# Minibinder variants against an Actinomycetes response regulator transcription factor

Target sequence: MVLWYGLAEKVEAAGQAPSQARSPGPLTRREQQIAELVAQGFTNKKIAATLAISQRTVDAHVEHIMVKLGFTSRAQIAAWITENLTKPRT

Starting binder: DSLEKKFKSERELRDAMFDLADEFFDVVEEFERGPSPEKLEKLKEIRDRLEEIADLVKDKKLRRLLRKVIEAFDEVIEEFEEALRRQ

Predicted complex (target, then binder):
């Protein structure tokens, strides 16, 4: 009984977990892409070229990401992404 | 004014802001695939609704950040207006 319950929980954690842990991040997929490029040191111009969108659109995304995360600078976005990549637990 | 009665908390205002911004970016992608005055007008409508929400936000820091977002959206709109004129 106890082993069965623990095994089922392991399977959920391994890839069948509820979508809560994977869906409800604060950033959309596009915003995550842009934030990750910011963390890699890309300029907004290079991000725009990489994603094939205008630089003004990238500028708007970066401003909005800052609001979502409660930041006032893009350096804070980069730090937040780096922390997320190195802290995959509770 | 009517939005004020809809939103009972700062969290509801934040959710509305994020939903509108998501819609703005969806329309931006549609415009880039097929520019049209109708899509441009939609962008302006979303931006105006964001301005209404900014007026309701009581947190001074959040309001300032949202107004920077609106300014950036206005620059996208100006770019798209220019693109339509060049057609």
């Amino acid at each position: 009984m106890v082993l069965w319950y623990g095994l089922a929980e392991k399977v959920e954690a391994a890839g069948q977990a509820p979508s809560q842990a994977r869906s409800p991040g604060p950033l959309t997929r596009r915003e995550q892409q842009i934030a990750e490029l910011v963390a890699q040191g890309f300029t907004n111009k290079k991000i725009a070229a990489t994603l094939a969108i205008s630089q003004r659109t990238v500028d708007a995304h970066v401003e909005h990401i800052m609001v979502k995360l409660g930041f006032t600078s893009r350096a804070q976005i980069a730090a937040w992404i780096t922390e997320n990549l190195t802290k995959p637990r509770t | 004014d009517s939005l004020e009665k809809k939103f009972k908390s700062e969290r509801e205002l934040r959710d509305a802001m994020f939903d509108l911004a998501d819609e703005f970016f969806d329309v931006v992608e549609e415009f880039e695939r097929g520019p049209s005055p109708e899509k441009l007008e939609k962008l302006k409508e979303i931006r105006d609704r964001l301005e209404e929400i900014a007026d309701l936000v009581k947190d001074k820091k959040l309001r300032r950040l949202l107004r920077k977002v609106i300014e950036a959206f206005d620059e996208v709109i100006e770019e798209f207006e220019e693109a339509l004129r060049r057609q």

All structures and effects on binding here were computed predictions, not measurements.

## F18I, F25L, E71D

The predicted affinity of this variant came out about even with the starting design, the first reference. On binder helix 1, I18 traded target V67 for H64 while keeping K68, and L25 kept target H61 and H64 but lost A60. New hydrogen bonds from binder D22 to target H64 and binder E32 to target T57 may have compensated.

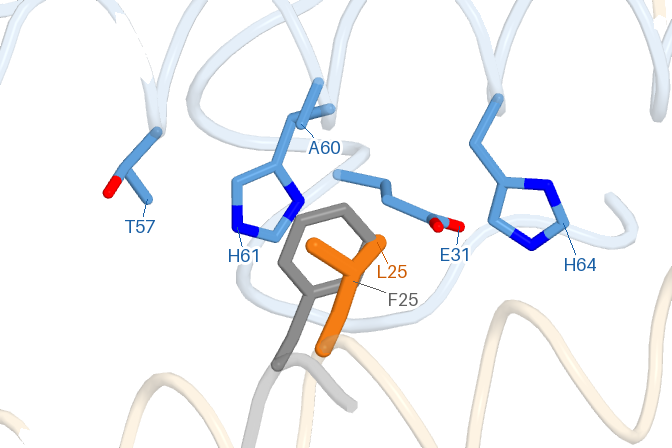
F25L near target A60, H61 and H64, with the old side chain gray, the new one orange and target residues blue. Here and below, any dashes link polar atoms that lie close in one sampled model; the text goes by what most predictions agree on, which may be fewer bonds.

## D22N, L66M, V69F

This variant was predicted to bind far worse. It could not be placed reliably on the target. Binder D22 had sat near the like-charged target E31, and on helix 3, L66 had grazed target V67 while V69 lay against target E63. Phenylalanine may have been too bulky there.

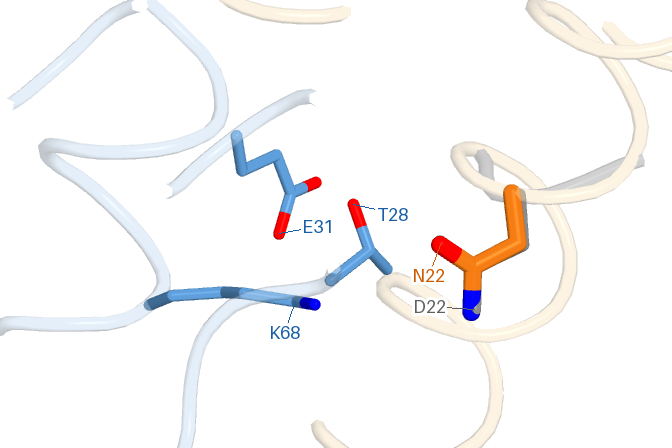
D22N overlaid on the reference pose, near target T28, E31 and K68.

## R14G, E32D

With these mutations, the binder's predicted hold loosened sharply, leaving no dependable binding mode. Binder R14 had lacked a steady contact and E32 had only brushed target I53, S54 and T57. Contacts explained little, though glycine could have destabilized helix 1.

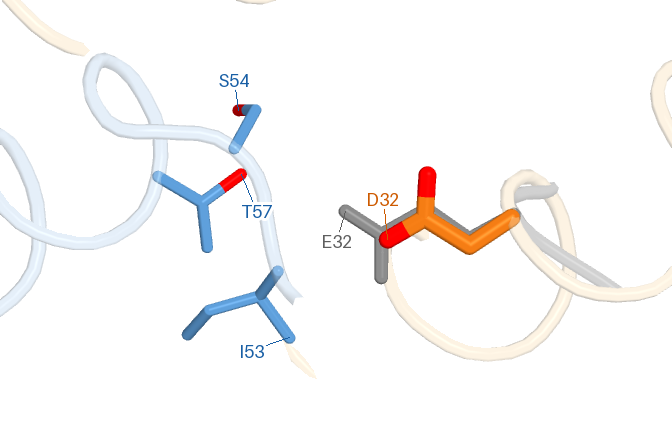
E32D overlaid on the reference pose, near target I53, S54 and T57.

## F18Y, F73L, V76H

Together, these mutations severely impaired predicted binding, and the arrangement became uncertain. All replaced nonpolar interface residues: binder F18 against target V67 and K68, F73 against target A60, and V76 against target R56. Added polarity or altered shape may have spoiled that packing.

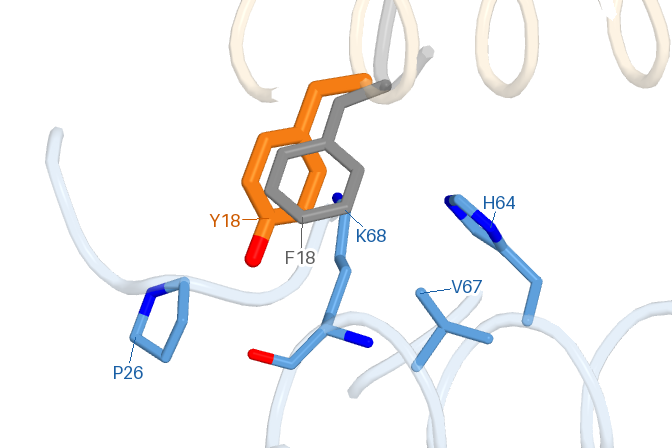
F18Y overlaid on the reference pose, near target H64, V67 and K68.

## F18I, E32D, L62E

This variant came out ahead in predicted affinity and became the reference. Binder I18 kept target K68 but left V67, D32 only brushed target I53, and E62 lost leucine's faint contact with target V67. These reduced contacts did not explain the gain, and no mutation could be credited alone.

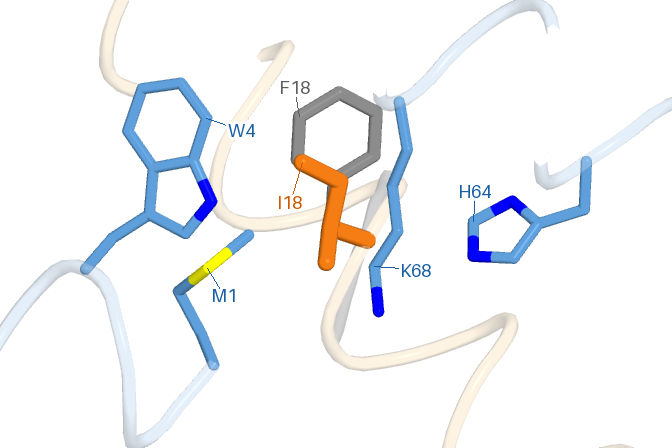
F18I near target H64 and K68, with the old binder overlaid on the new pose.

## M17F, A21G

This variant was predicted to bind better, and both mutations were carried forward. Binder M17 had packed against target H64 and V67, and A21 against H64; their replacements merely grazed H64. However, binder I18 gained a backbone hydrogen bond with target H64, and binder L66 settled against target V67. Removing alanine's methyl group may have let the helices sit closer.

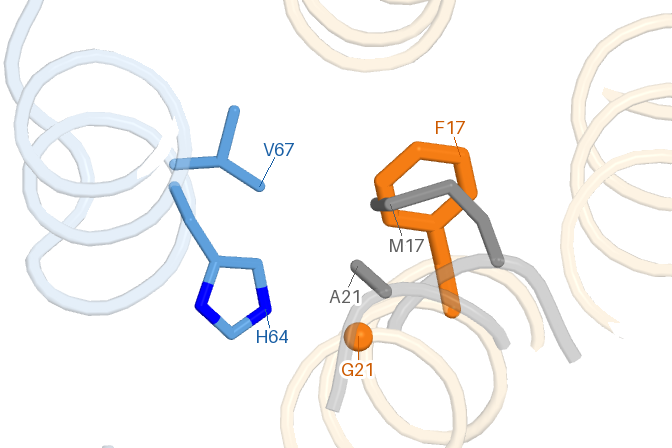
M17F and A21G beside target H64 and V67.

## E29Q, V76K

With this pair, the modelled hold weakened greatly, and no trustworthy complex emerged. Binder E29 had only grazed target R30 in the reference, whereas V76 had rested against target R56. Lysine would bring a positive charge beside that arginine, a plausible source of repulsion.

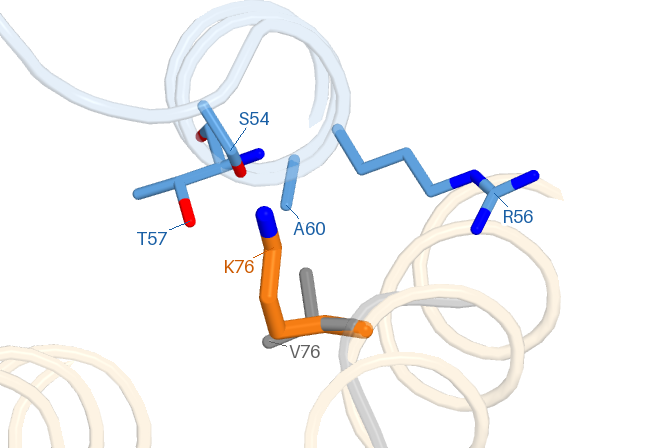
V76K overlaid on the reference pose, near target R56, T57 and A60.

## L13M, V69Y

These mutations impaired predicted binding. Binder V69 had nestled among target E63, H64 and V67, but tyrosine lost H64, the binder shifted, and its L66 left target V67. Binder M13 just reached target W4, and D22 gained a hydrogen bond to target H64. As with V69F, the ring may have been too large.

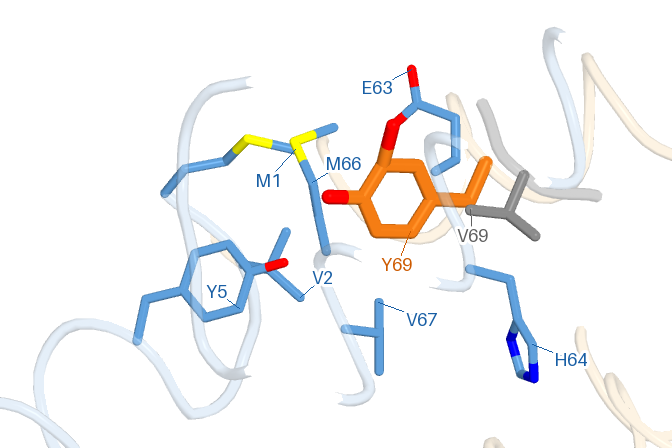
V69Y among target E63, H64 and V67.

## D22S, F25A, L65N

Predicted affinity fell far behind the reference. Binder S22 exchanged a salt bridge with target K68 for a backbone hydrogen bond with H64. Binder A25 only grazed target H61, where phenylalanine had covered A60, H61 and H64, and N65 loosened the contact with target T72. New packing by binder A72 and F73 apparently could not offset these losses.

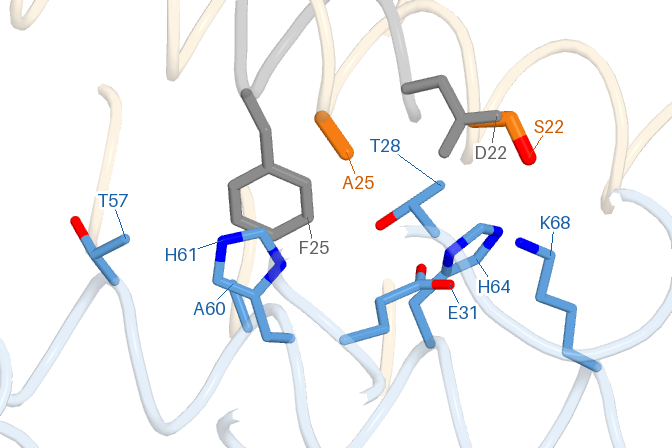
D22S and F25A near target A60, H61, H64 and K68.

## D15N, F25L

This variant was expected to bind about equally, so the reference stayed. Binder position 15 made no steady contact either way. L25 again gave up target A60 but kept H61 and H64, while binder I18 and D22 gained contacts with H64. Leucine seemed large enough to preserve the essential packing.

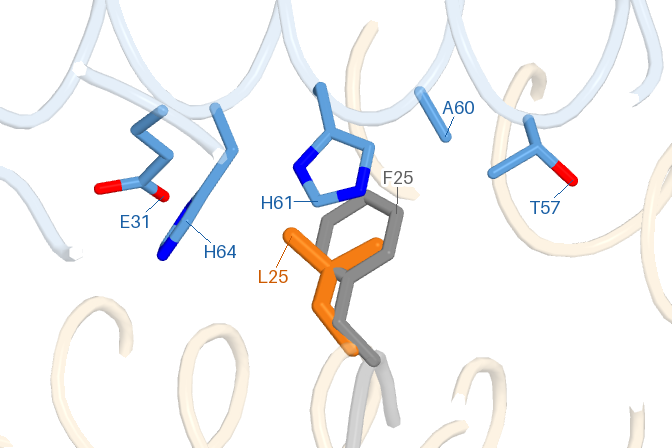
F25L beside target A60, H61 and H64.

## R14W, V76S

With these mutations, the predicted hold loosened greatly. Binder R14 had by now come to lie against target V67, as did tryptophan. Binder S76 replaced packing against target R56 with a hydrogen bond to its backbone. That may have been a poor exchange, although losing R14 could also have mattered.

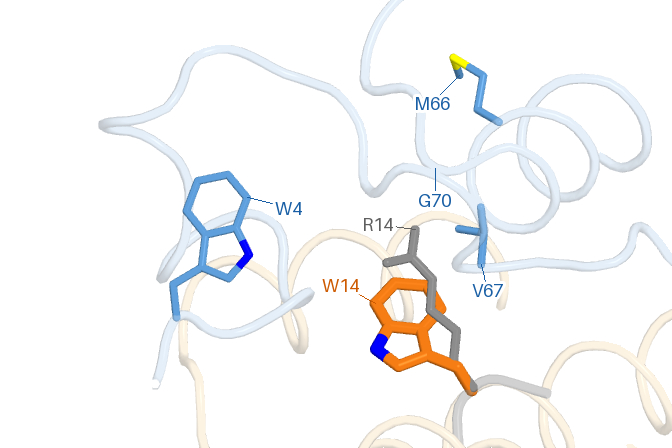
R14W near target W4, M66 and V67.

## R11M, E79Q

This pair impaired predicted binding. Binder position 11 had no steady contact before or after, and Q79 kept both the hydrogen bond to target S54 and the packing against R56. The contacts left the decline unexplained, but removing a negative charge beside target R56 could have contributed.

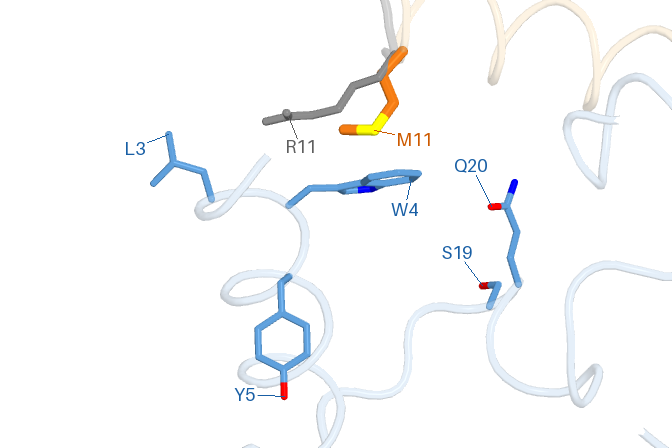
R11M with target L3, W4, Y5, S19 and Q20.

## D15E, E79D

Predicted affinity came out roughly level, and the reference stood. Binder E15 made no steady contact. The binder shifted, and its shorter D79 lost the hydrogen bond to target S54 but formed a salt bridge with R56. Together with E79Q, this suggested that charge mattered more than length here.

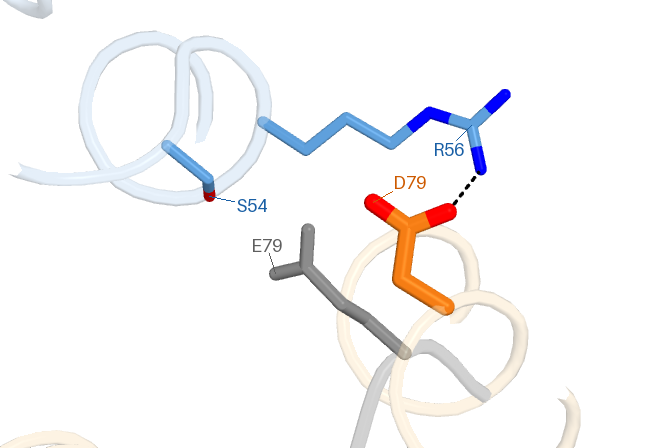
E79D beside target S54 and R56.

## I18Q, D22H

This variant was predicted to bind worse. Binder Q18 kept target K68 but lost V67 and the backbone hydrogen bond with H64. Binder H22 reached target T28, but its salt bridge with target K68 became a hydrogen bond. Weaker nonpolar packing and the lost charge pair were both plausible causes.

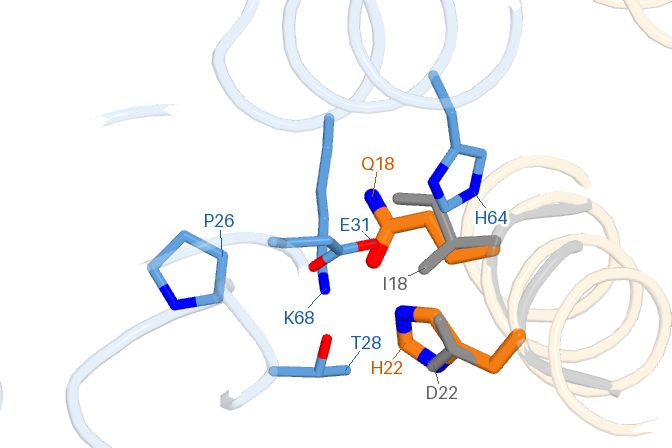
I18Q and D22H near target T28, H64 and K68, with the old binder overlaid on the new pose.

## R14G, D15N, F25L

With these mutations, the predicted hold weakened drastically, and the binder's placement became unreliable. D15N and F25L together had been neutral on this same reference, which singled out R14G. Glycine removed the side chain lying against target V67 and may also have loosened helix 1, which would fit its earlier appearance.

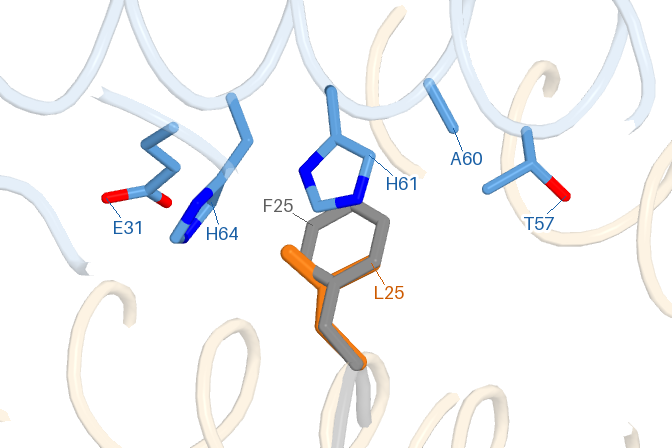
F25L overlaid on the reference pose, near target A60, H61 and H64.

## F17M, F25W

These mutations greatly impaired predicted binding, leaving no credible arrangement. Binder F17, which had only grazed target H64, reverted to its original methionine. Tryptophan may have overfilled the space that binder F25 occupied against target A60, H61 and H64, though its effect was not isolated.

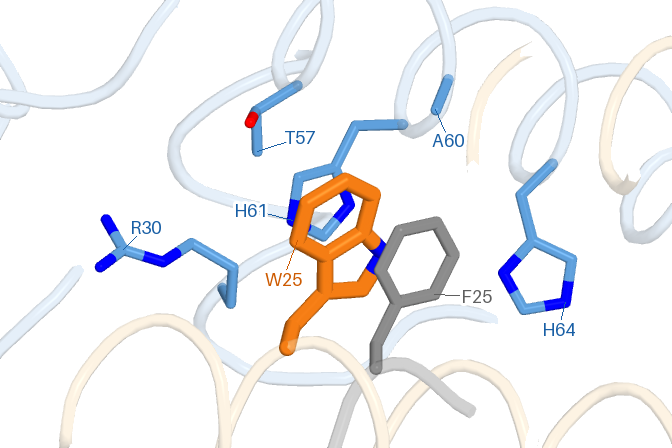
F25W overlaid on the reference pose, near target A60, H61 and H64.

## D22E, A72R

This variant came out ahead in predicted affinity and became the reference. Binder E22 kept the salt bridge with target K68 and reached T28, despite remaining near the acidic target E31. Binder R72 extended alanine's contact with target A60 to D59 and E63, an acidic patch that should suit arginine. The binder shifted, and its own K68 also met target E63. Either mutation could have driven the gain.

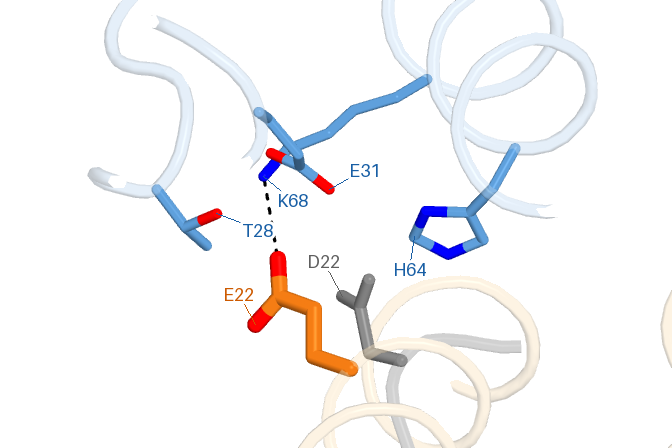
D22E near target T28, E31 and K68.

## F25T, V69A, E75D

This variant was expected to bind far worse, and no convincing complex formed. Binder F25 and V69 had both packed against target H64 and its neighbors, so shrinking them likely hollowed out the interface. Binder position 75, previously near target D59, stayed acidic.

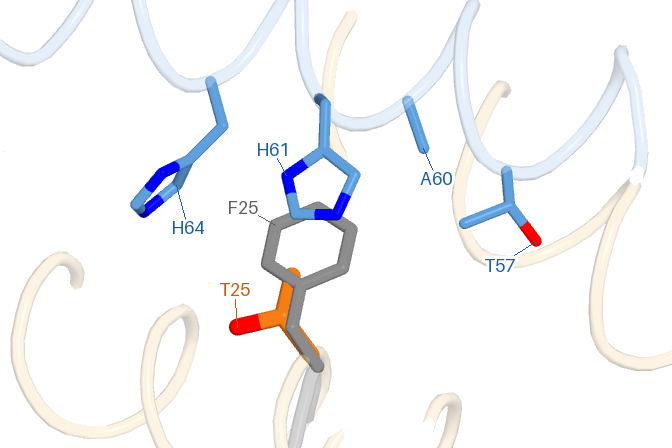
F25T overlaid on the reference pose, near target A60, H61 and H64.

## F25L, L65F

With this pair, the predicted hold loosened. Binder F65 added target W4, M66 and V67 to leucine's contact with T72, while L25 again lost target A60. The binder shifted and gained other contacts, including a salt bridge from its E29 to target R30. Since F25L had appeared in neutral variants, the bulkier F65 was the likelier cause, despite its extra contacts.

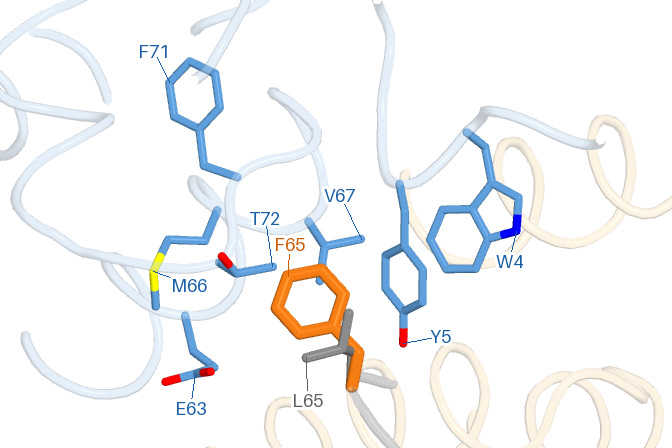
L65F near target W4, M66, V67 and T72, with the old binder overlaid on the new pose.

## The final design and what the target favored

The best design carried M17F, F18I, A21G, D22E, E32D, L62E and A72R. It was predicted to bind far better than the start, with a confidently modelled interface.

Final binder: DSLEKKFKSERELRDAFIDLGEEFFDVVEEFDRGPSPEKLEKLKEIRDRLEEIADLVKDKKERRLLRKVIERFDEVIEEFEEALRRQ

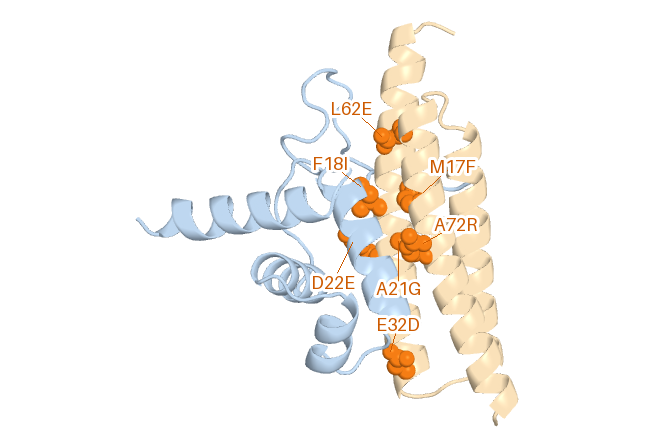
The whole final complex, with the target pale blue, the binder pale orange and side chains differing from the start as orange spheres.

The predictions favored fitted nonpolar packing from binder helices 1 and 3 along the target's helical stretch from R56 to K68. On the binder, this meant phenylalanine or leucine at 25 against target H61 and H64, isoleucine at 18 against target K68, and compact valines at 69 and 76. Binder F73, L66 and L65 covered target A60, V67 and T72, respectively.

Around that core, they favored an acid at binder position 22 for target K68, an acid at 79 beside target R56, and arginine at 72 across target D59 and E63. Binder R14, finally hydrogen bonded to the backbone of target V67, was worth keeping.

The clearest thing to avoid was glycine at binder position 14, although glycine at 21 accompanied a gain. Rings at 65 or 69, tryptophan or small residues at 25, and polar residues at 76 also appeared only in variants predicted to bind worse, though always alongside other mutations.